The surface this binder covers on ribosome maturation factor RimM from Chishuiella changwenlii is made of β-strands and neighbouring loops, with exposed leucines lying among charged side chains. The binder is an 83-residue miniprotein. Every structure and outcome here is a computed prediction, untested by experiment.

Target sequence: MIKYKLTKRKNKIKGVVLNTSKELTVLINNPVDYQIDGLLIINNSKIEKESLVLDELKDYIITDKFKSICIKNNYQKIEYKNFQDLFYYLKINEIFCELSLTKEDSIYIGRVIDIKHNSIDIDFYTTDFNLLDKAYVLFDDITTIKIFTDYSLTFKEFHK

Starting binder: GKKIKTTYELTLSYKGVKDLEVRQQIRQVMEERIREFAKEGGTFEEFEEMVEEVMEEVKEILEENGIEVDFEYEVEKTEEEVN

Here is the predicted structure of the unmutated complex.
Amino acid sequence: MIKYKLTKRKNKIKGVVLNTSKELTVLINNPVDYQIDGLLIINNSKIEKESLVLDELKDYIITDKFKSICIKNNYQKIEYKNFQDLFYYLKINEIFCELSLTKEDSIYIGRVIDIKHNSIDIDFYTTDFNLLDKAYVLFDDITTIKIFTDYSLTFKEFHK
Amino acid sequence: GKKIKTTYELTLSYKGVKDLEVRQQIRQVMEERIREFAKEGGTFEEFEEMVEEVMEEVKEILEENGIEVDFEYEVEKTEEEVN
Repeated sequence: MIKYKLTKRKNKIKGVVLNTSKELTVLINNPVDYQIDGLLIINNSKIEKESLVLDELKDYIITDKFKSICIKNNYQKIEYKNFQDLFYYLKINEIFCELSLTKEDSIYIGRVIDIKHNSIDIDFYTTDFNLLDKAYVLFDDITTIKIFTDYSLTFKEFHK
Repeated sequence: GKKIKTTYELTLSYKGVKDLEVRQQIRQVMEERIREFAKEGGTFEEFEEMVEEVMEEVKEILEENGIEVDFEYEVEKTEEEVN
């Protein structure tokens, strides 16, 4: 289990690391106890501290449960080489994501519309599943990205 | 009766290490050594000693390869009552 102190965030986040690349760290999102809620993807440039926590039993349980979730839901790609690779995958599969931006401690939910060299165009949505705004987001403005969470999967089901 | 969960934690702070690949290498080495420590078991004092020894080795290797070594670490023991 690893805990992360991120730039401009008071509370550490935590999870079981699935993979790491130069730009991104992909975690099994573990919000409480043995619960799993999708993937939590970190912009590596926003990591200030890493806390390595020795808890082999918890790591095993979470990893084993996540394997079952992947099989049941047919999650085919859970490793991402960089921001371009991640957002391309999200765009072509119309996967809703939750973005946490560095300068604001707010979470935005949306779908990627277009991908540029260091940014995305994204449609942001209200909690009532309506298009709120179209936004231009630099990769460097992003602290975390969540996908396959209960919240984001609800948007895929009920998006209008 | 009450049960106590004891957890050992290593925190790495990358103040002067700007190369993300170097950060990842440090974490991977420390993670491997912590897993080895877990298999043998030990006291918190033994954990602290292991971390200090490995961290000195890591810093020496990085410096020999011309890599600036400006990061800090902290070890903690946490005890929780579990129900």

At the outset, the binder's first strand pairs with the target's backbone at E50, L52 and L54, while its first helix lies across target T20, L52 and L54. Substitutions are always in the binder, and each design is built on, and compared with, the best design so far.

What happens when Y8->I and S13->Y are made together in the binder's first strand? Predicted affinity falls sharply. Originally, Y8 makes a backbone hydrogen bond with target L54, and S13 only grazes target E48 and K49. The variant has no reliably modelled position on the target, so its contacts cannot show which substitution is responsible.

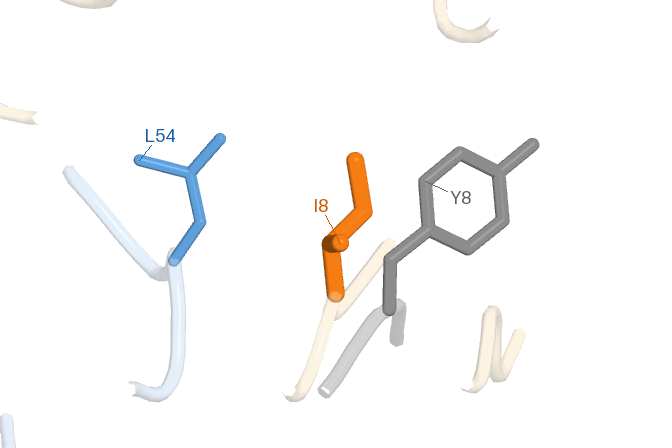
Y8->I is shown near target L54, with the old side chain gray, the new one orange and the target blue. Dashes in these pictures mark polar contacts in a single prediction; the discussion ignores those that don't recur across predictions.

How does the binder fare with L12->M in that strand and Y14->V in the following loop? Predicted affinity rises. M12 keeps the backbone hydrogen bond to target E50 and adds side-chain contact with target L52. Whereas Y14 touches and hydrogen-bonds to target E50, V14 rests against target I47 and E48 and forms a backbone hydrogen bond with E48. Binder R23 and R35 also gain salt bridges to target E50 and E56, respectively. Longer strand pairing and better cover of the leucine may both help, though the substitutions are not tested separately. Both are carried forward.

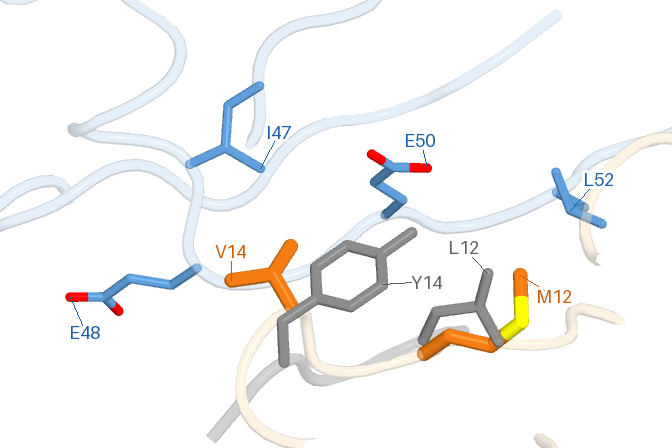
L12->M and Y14->V appear with target I47, E48, E50 and L52.

What does R27->Q do in the first helix? It brings a large fall in predicted affinity. R27 lies against target I2 and L52 and forms a salt bridge with target E50. The shorter, neutral glutamine merely brushes target I2, Y4, V17 and E50, and binder V14 loses its packing too. Arginine probably suits this spot by offering both a long hydrocarbon stem and a positive tip.

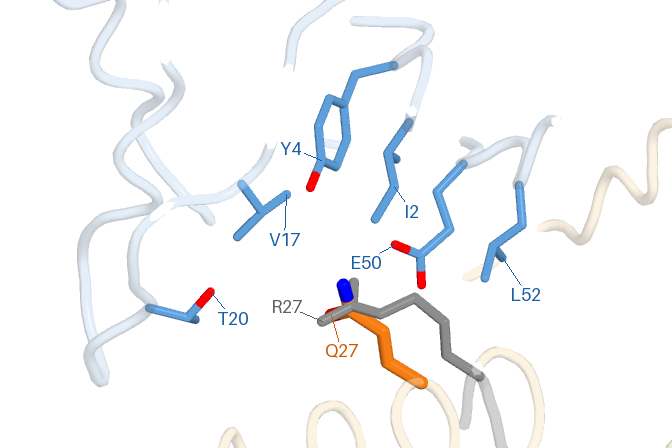
R27->Q is drawn among target I2, Y4, V17, T20, E50 and L52.

What follows from L10->I in the first strand? Predicted affinity stays about level. Either residue makes the backbone hydrogen bond to target L52, and binder M30 picks up contact with that leucine as M12 loses it. The two similar hydrophobic side chains seem interchangeable here, and L10 stays.

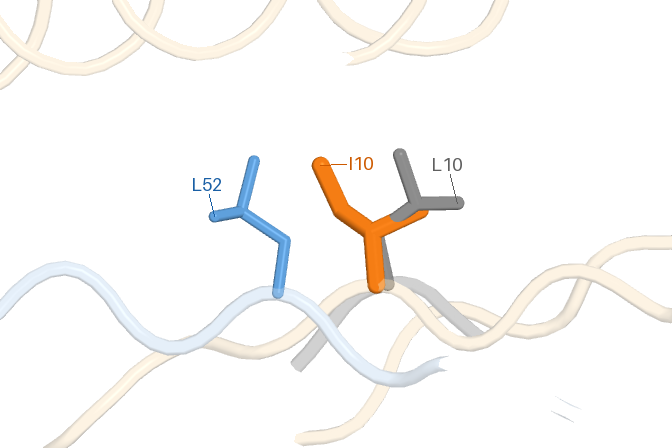
L10->I is shown beside target L52.

What is the effect of Q24->L in the helix? The substitution raises predicted affinity. In the best design so far, Q24 makes only glancing contact with target T20, whereas leucine settles against it. Threonine carries a methyl group as well as a hydroxyl, so a nonpolar partner plausibly fits well. L24 is kept.

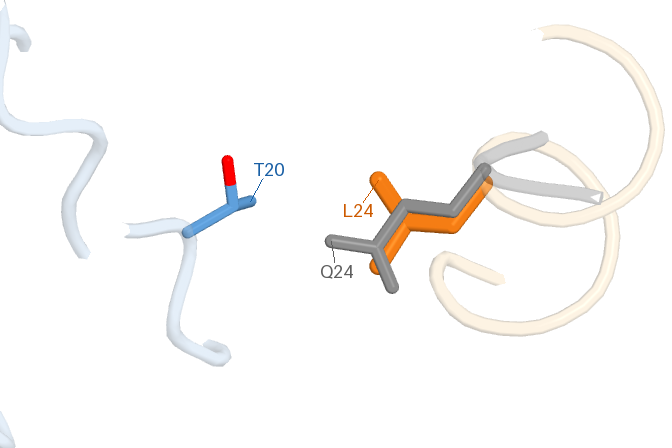
Q24->L is shown beside target T20.

Farther along the helix, what comes of I34->V? Predicted affinity falls steeply. I34 touches both target L52 and L54, but valine, one carbon smaller, reaches only L54. Binder L20 also loses target T20, and R35 its salt bridge to target E56, despite added contacts along the binder's strand. The result suggests that position 34 needs enough reach to span the leucines.

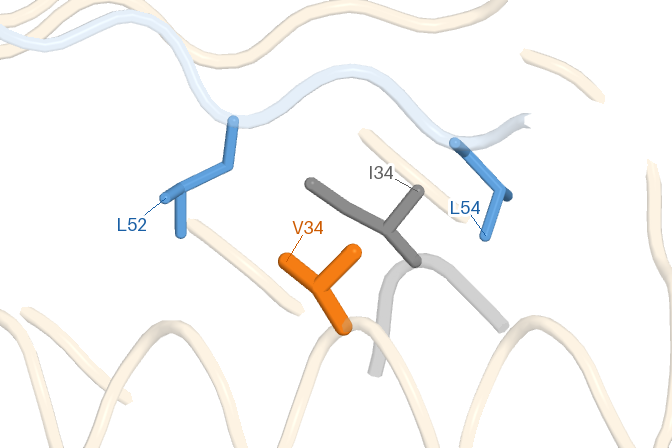
I34->V appears with target L52 and L54.

How does L24->K compare? Predicted affinity falls. Lysine still lies against target T20, as leucine does, and even adds a hydrogen bond to its backbone. That bond may not repay the cost of partly shielding a charge from water, which agrees with leucine's advantage over polar glutamine.

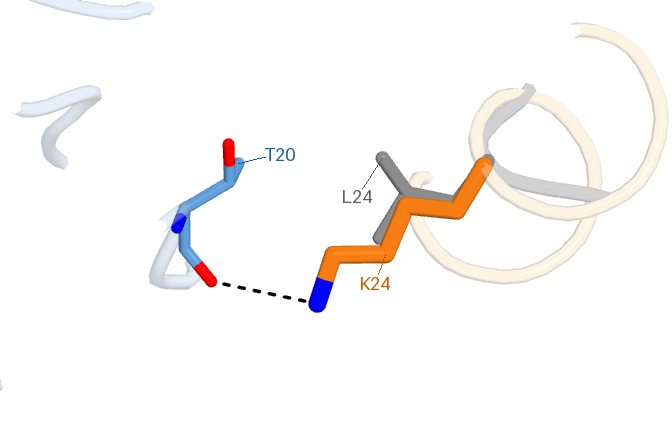
L24->K is drawn next to target T20.

What about L20->R, one helical turn earlier? The fall in predicted affinity is large. L20 nestles against target T20 and K22, while the arginine variant cannot be placed on the target with confidence. A long, positive side chain may be unwelcome beside that lysine, but there are no dependable new contacts to confirm this.

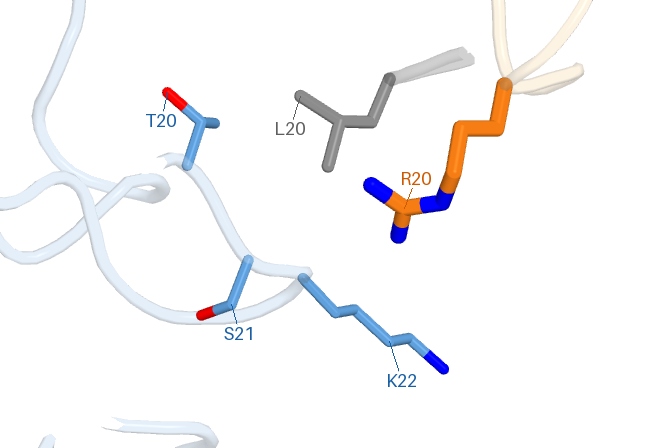
L20->R is shown with target T20, S21 and K22, with the variant overlaid on the earlier design's pose.

What does the helix substitution R23->Q bring? Predicted affinity falls a long way. R23 is only just in contact with target E50 in the best design so far, and Q23 only skims target N44, so direct contacts explain little. Elsewhere, binder V14 loses its backbone bond to target E48, and M12 leaves target L52. The arginine may help indirectly, perhaps by supplying positive charge near the target's glutamates.

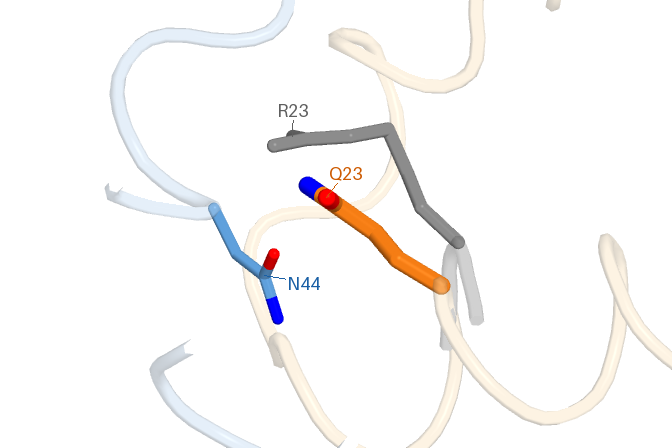
R23->Q appears near target N44, with the old binder overlaid on the new pose.

What happens with L20->V and E31->A, both in the helix? Together they lower predicted affinity sharply. Valine only grazes target T20 and K22, where leucine sits snugly, and alanine scarcely reaches target L52, which the stem of E31 covers. Binder M12 and R27 lose that leucine too. Shorter side chains probably loosen the fit, but the loss cannot be divided between them.

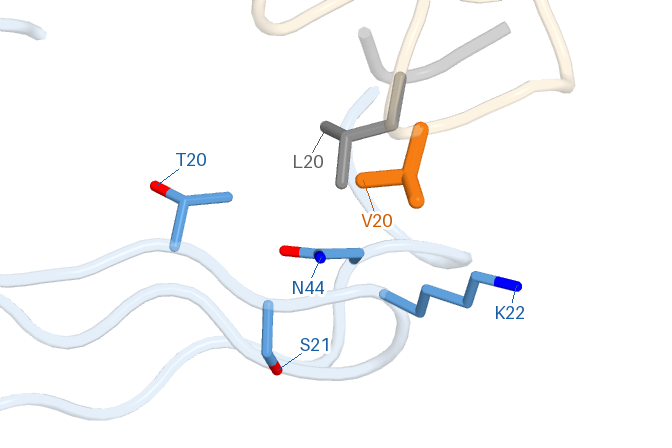
L20->V is drawn with target T20, S21, K22 and N44.

Back in the strand, what does M12->F do? It causes a steep fall in predicted affinity. Phenylalanine keeps methionine's backbone bond to target E50 and its contact with target L52, and also presses against E50. However, binder V14 loses its hold on target I47 and E48, backbone bond included. The rigid ring may displace the end of the strand where flexible methionine fits.

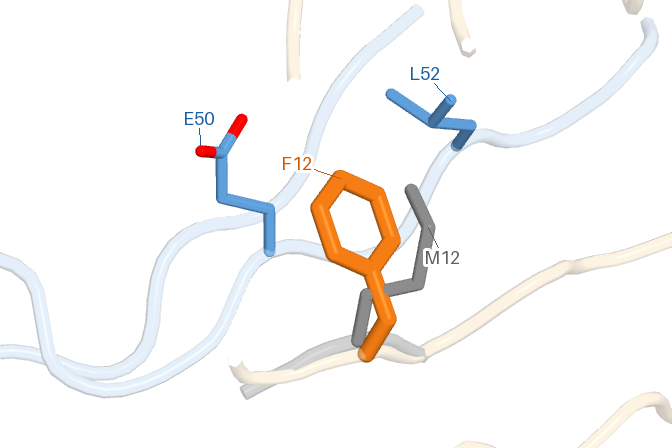
M12->F is shown with target E50 and L52.

How do E9->K in the strand and L24->V in the helix work out? Predicted affinity falls heavily, and no trustworthy binding pose emerges. Beforehand, E9 forms a salt bridge with target K3 and touches target V53, while L24 meets target T20. Reversing the charge could repel the target's lysine, and valine could fall short of the threonine, but neither effect is isolated.

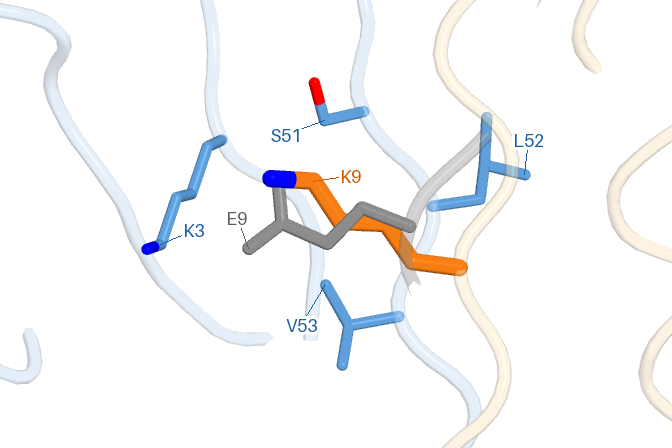
E9->K appears with target K3, S51, L52 and V53.

What results from L10->N and S13->I in the strand? Predicted affinity ends up far lower. N10 retains the backbone bond to target L52, and I13 rests on target K49, which serine hardly touches. Meanwhile, binder M12 loses target L52, V14 loses target I47, and R27 loses a hydrogen bond to target Y4. Polar asparagine may disturb a hydrophobic position that accepts leucine or isoleucine, although I13 could also be responsible.

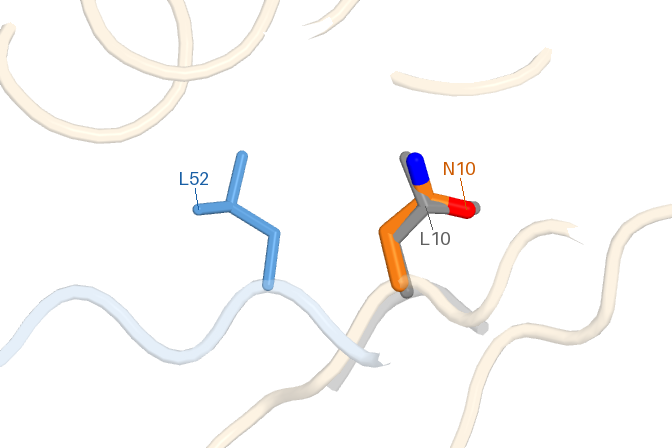
L10->N is drawn beside target L52.

What is the outcome of I34->M with R35->E in the helix? Predicted affinity rises. Methionine keeps isoleucine's contacts with target L52 and L54 and extends to target L57. R35 touches target L54 and forms a salt bridge with target E56, whereas E35 lies against L57 instead. Binder Y8 also regains its backbone bond to target L54, and E9 gains a salt bridge to target K12. Wider cover of the leucines is a plausible explanation, consistent with the shorter valine's result, but the credit belongs to the pair. Both are carried forward.

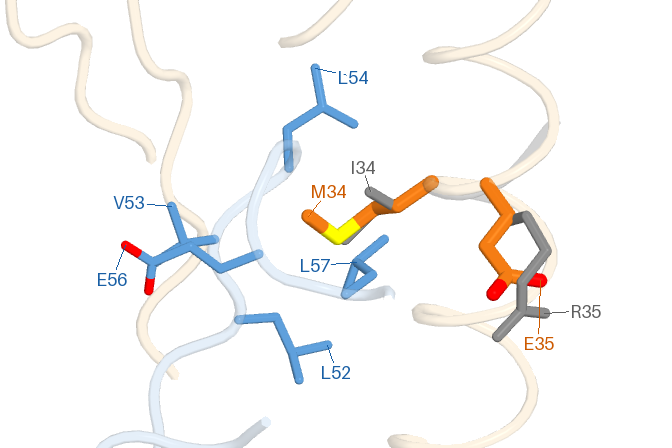
I34->M and R35->E are shown with target L52, V53, L54, E56 and L57.

What does A38->R do, a turn farther along the helix? Predicted affinity falls markedly. Alanine sits against target L54, while arginine lies along target E56 and forms a salt bridge with it. Binder K15 gains a backbone bond to target E48, but M12 loses target L52, L20 loses target T20, and E9 loses target K12. The bulky side chain seems to shift the binder, at a cost that the new contacts do not repay.

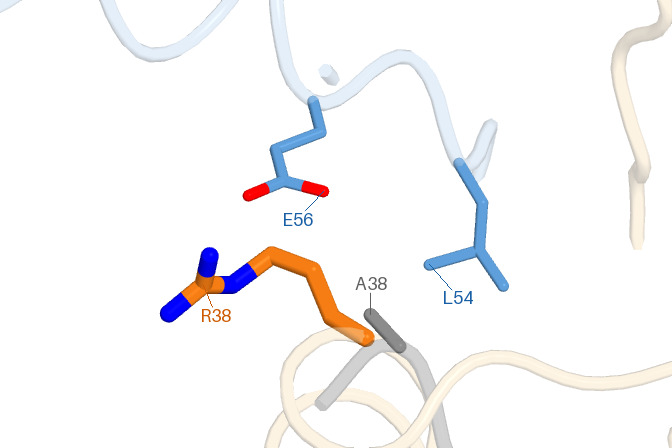
A38->R appears with target L54 and E56, with the old binder overlaid on the new pose.

The best design overall carries L12->M, Y14->V, Q24->L, I34->M and R35->E. Its interface is modelled with confidence, and its predicted affinity is far above that of the starting binder.

Final binder: GKKIKTTYELTMSVKGVKDLEVRLQIRQVMEERMEEFAKEGGTFEEFEEMVEEVMEEVKEILEENGIEVDFEYEVEKTEEEVN

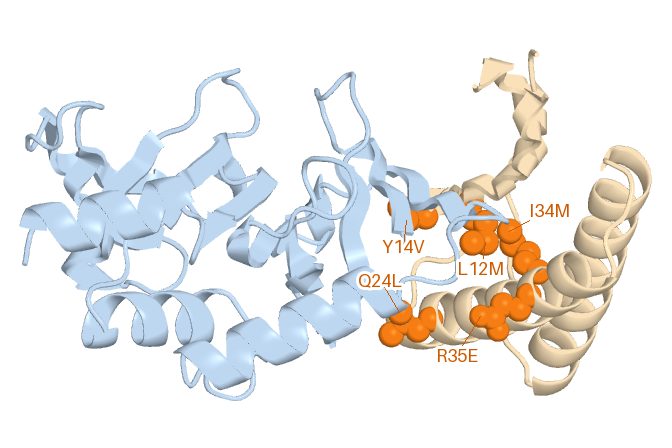
The whole final complex shows the target in pale blue and the binder in pale orange, with side chains that differ from the start as orange spheres.

For this target, the predictions favor a binder strand that pairs through positions 8, 10, 12 and 14 with the backbone of target L54, L52, E50 and E48. The preferred design has a hydrophobic residue at 10, flexible methionine at 12 and compact valine at 14. Its helix covers target L52, L54 and L57, with a far-reaching hydrophobic side chain at 34 and a small one at 38, and offers leucines at 20 and 24 to target T20. Arginines are favored at 27 and 23 near target E50, and the glutamate at 9, facing target K3 and K12, appears worth keeping.

The predictions discourage shortening the side chains that cover the target's leucines, placing positive charge at binder positions 20 or 24, removing it from 23 or 27, and adding bulk at 12 or 38. An extra hydrogen bond or salt bridge is not enough to raise predicted affinity when it comes at the expense of the nonpolar fit.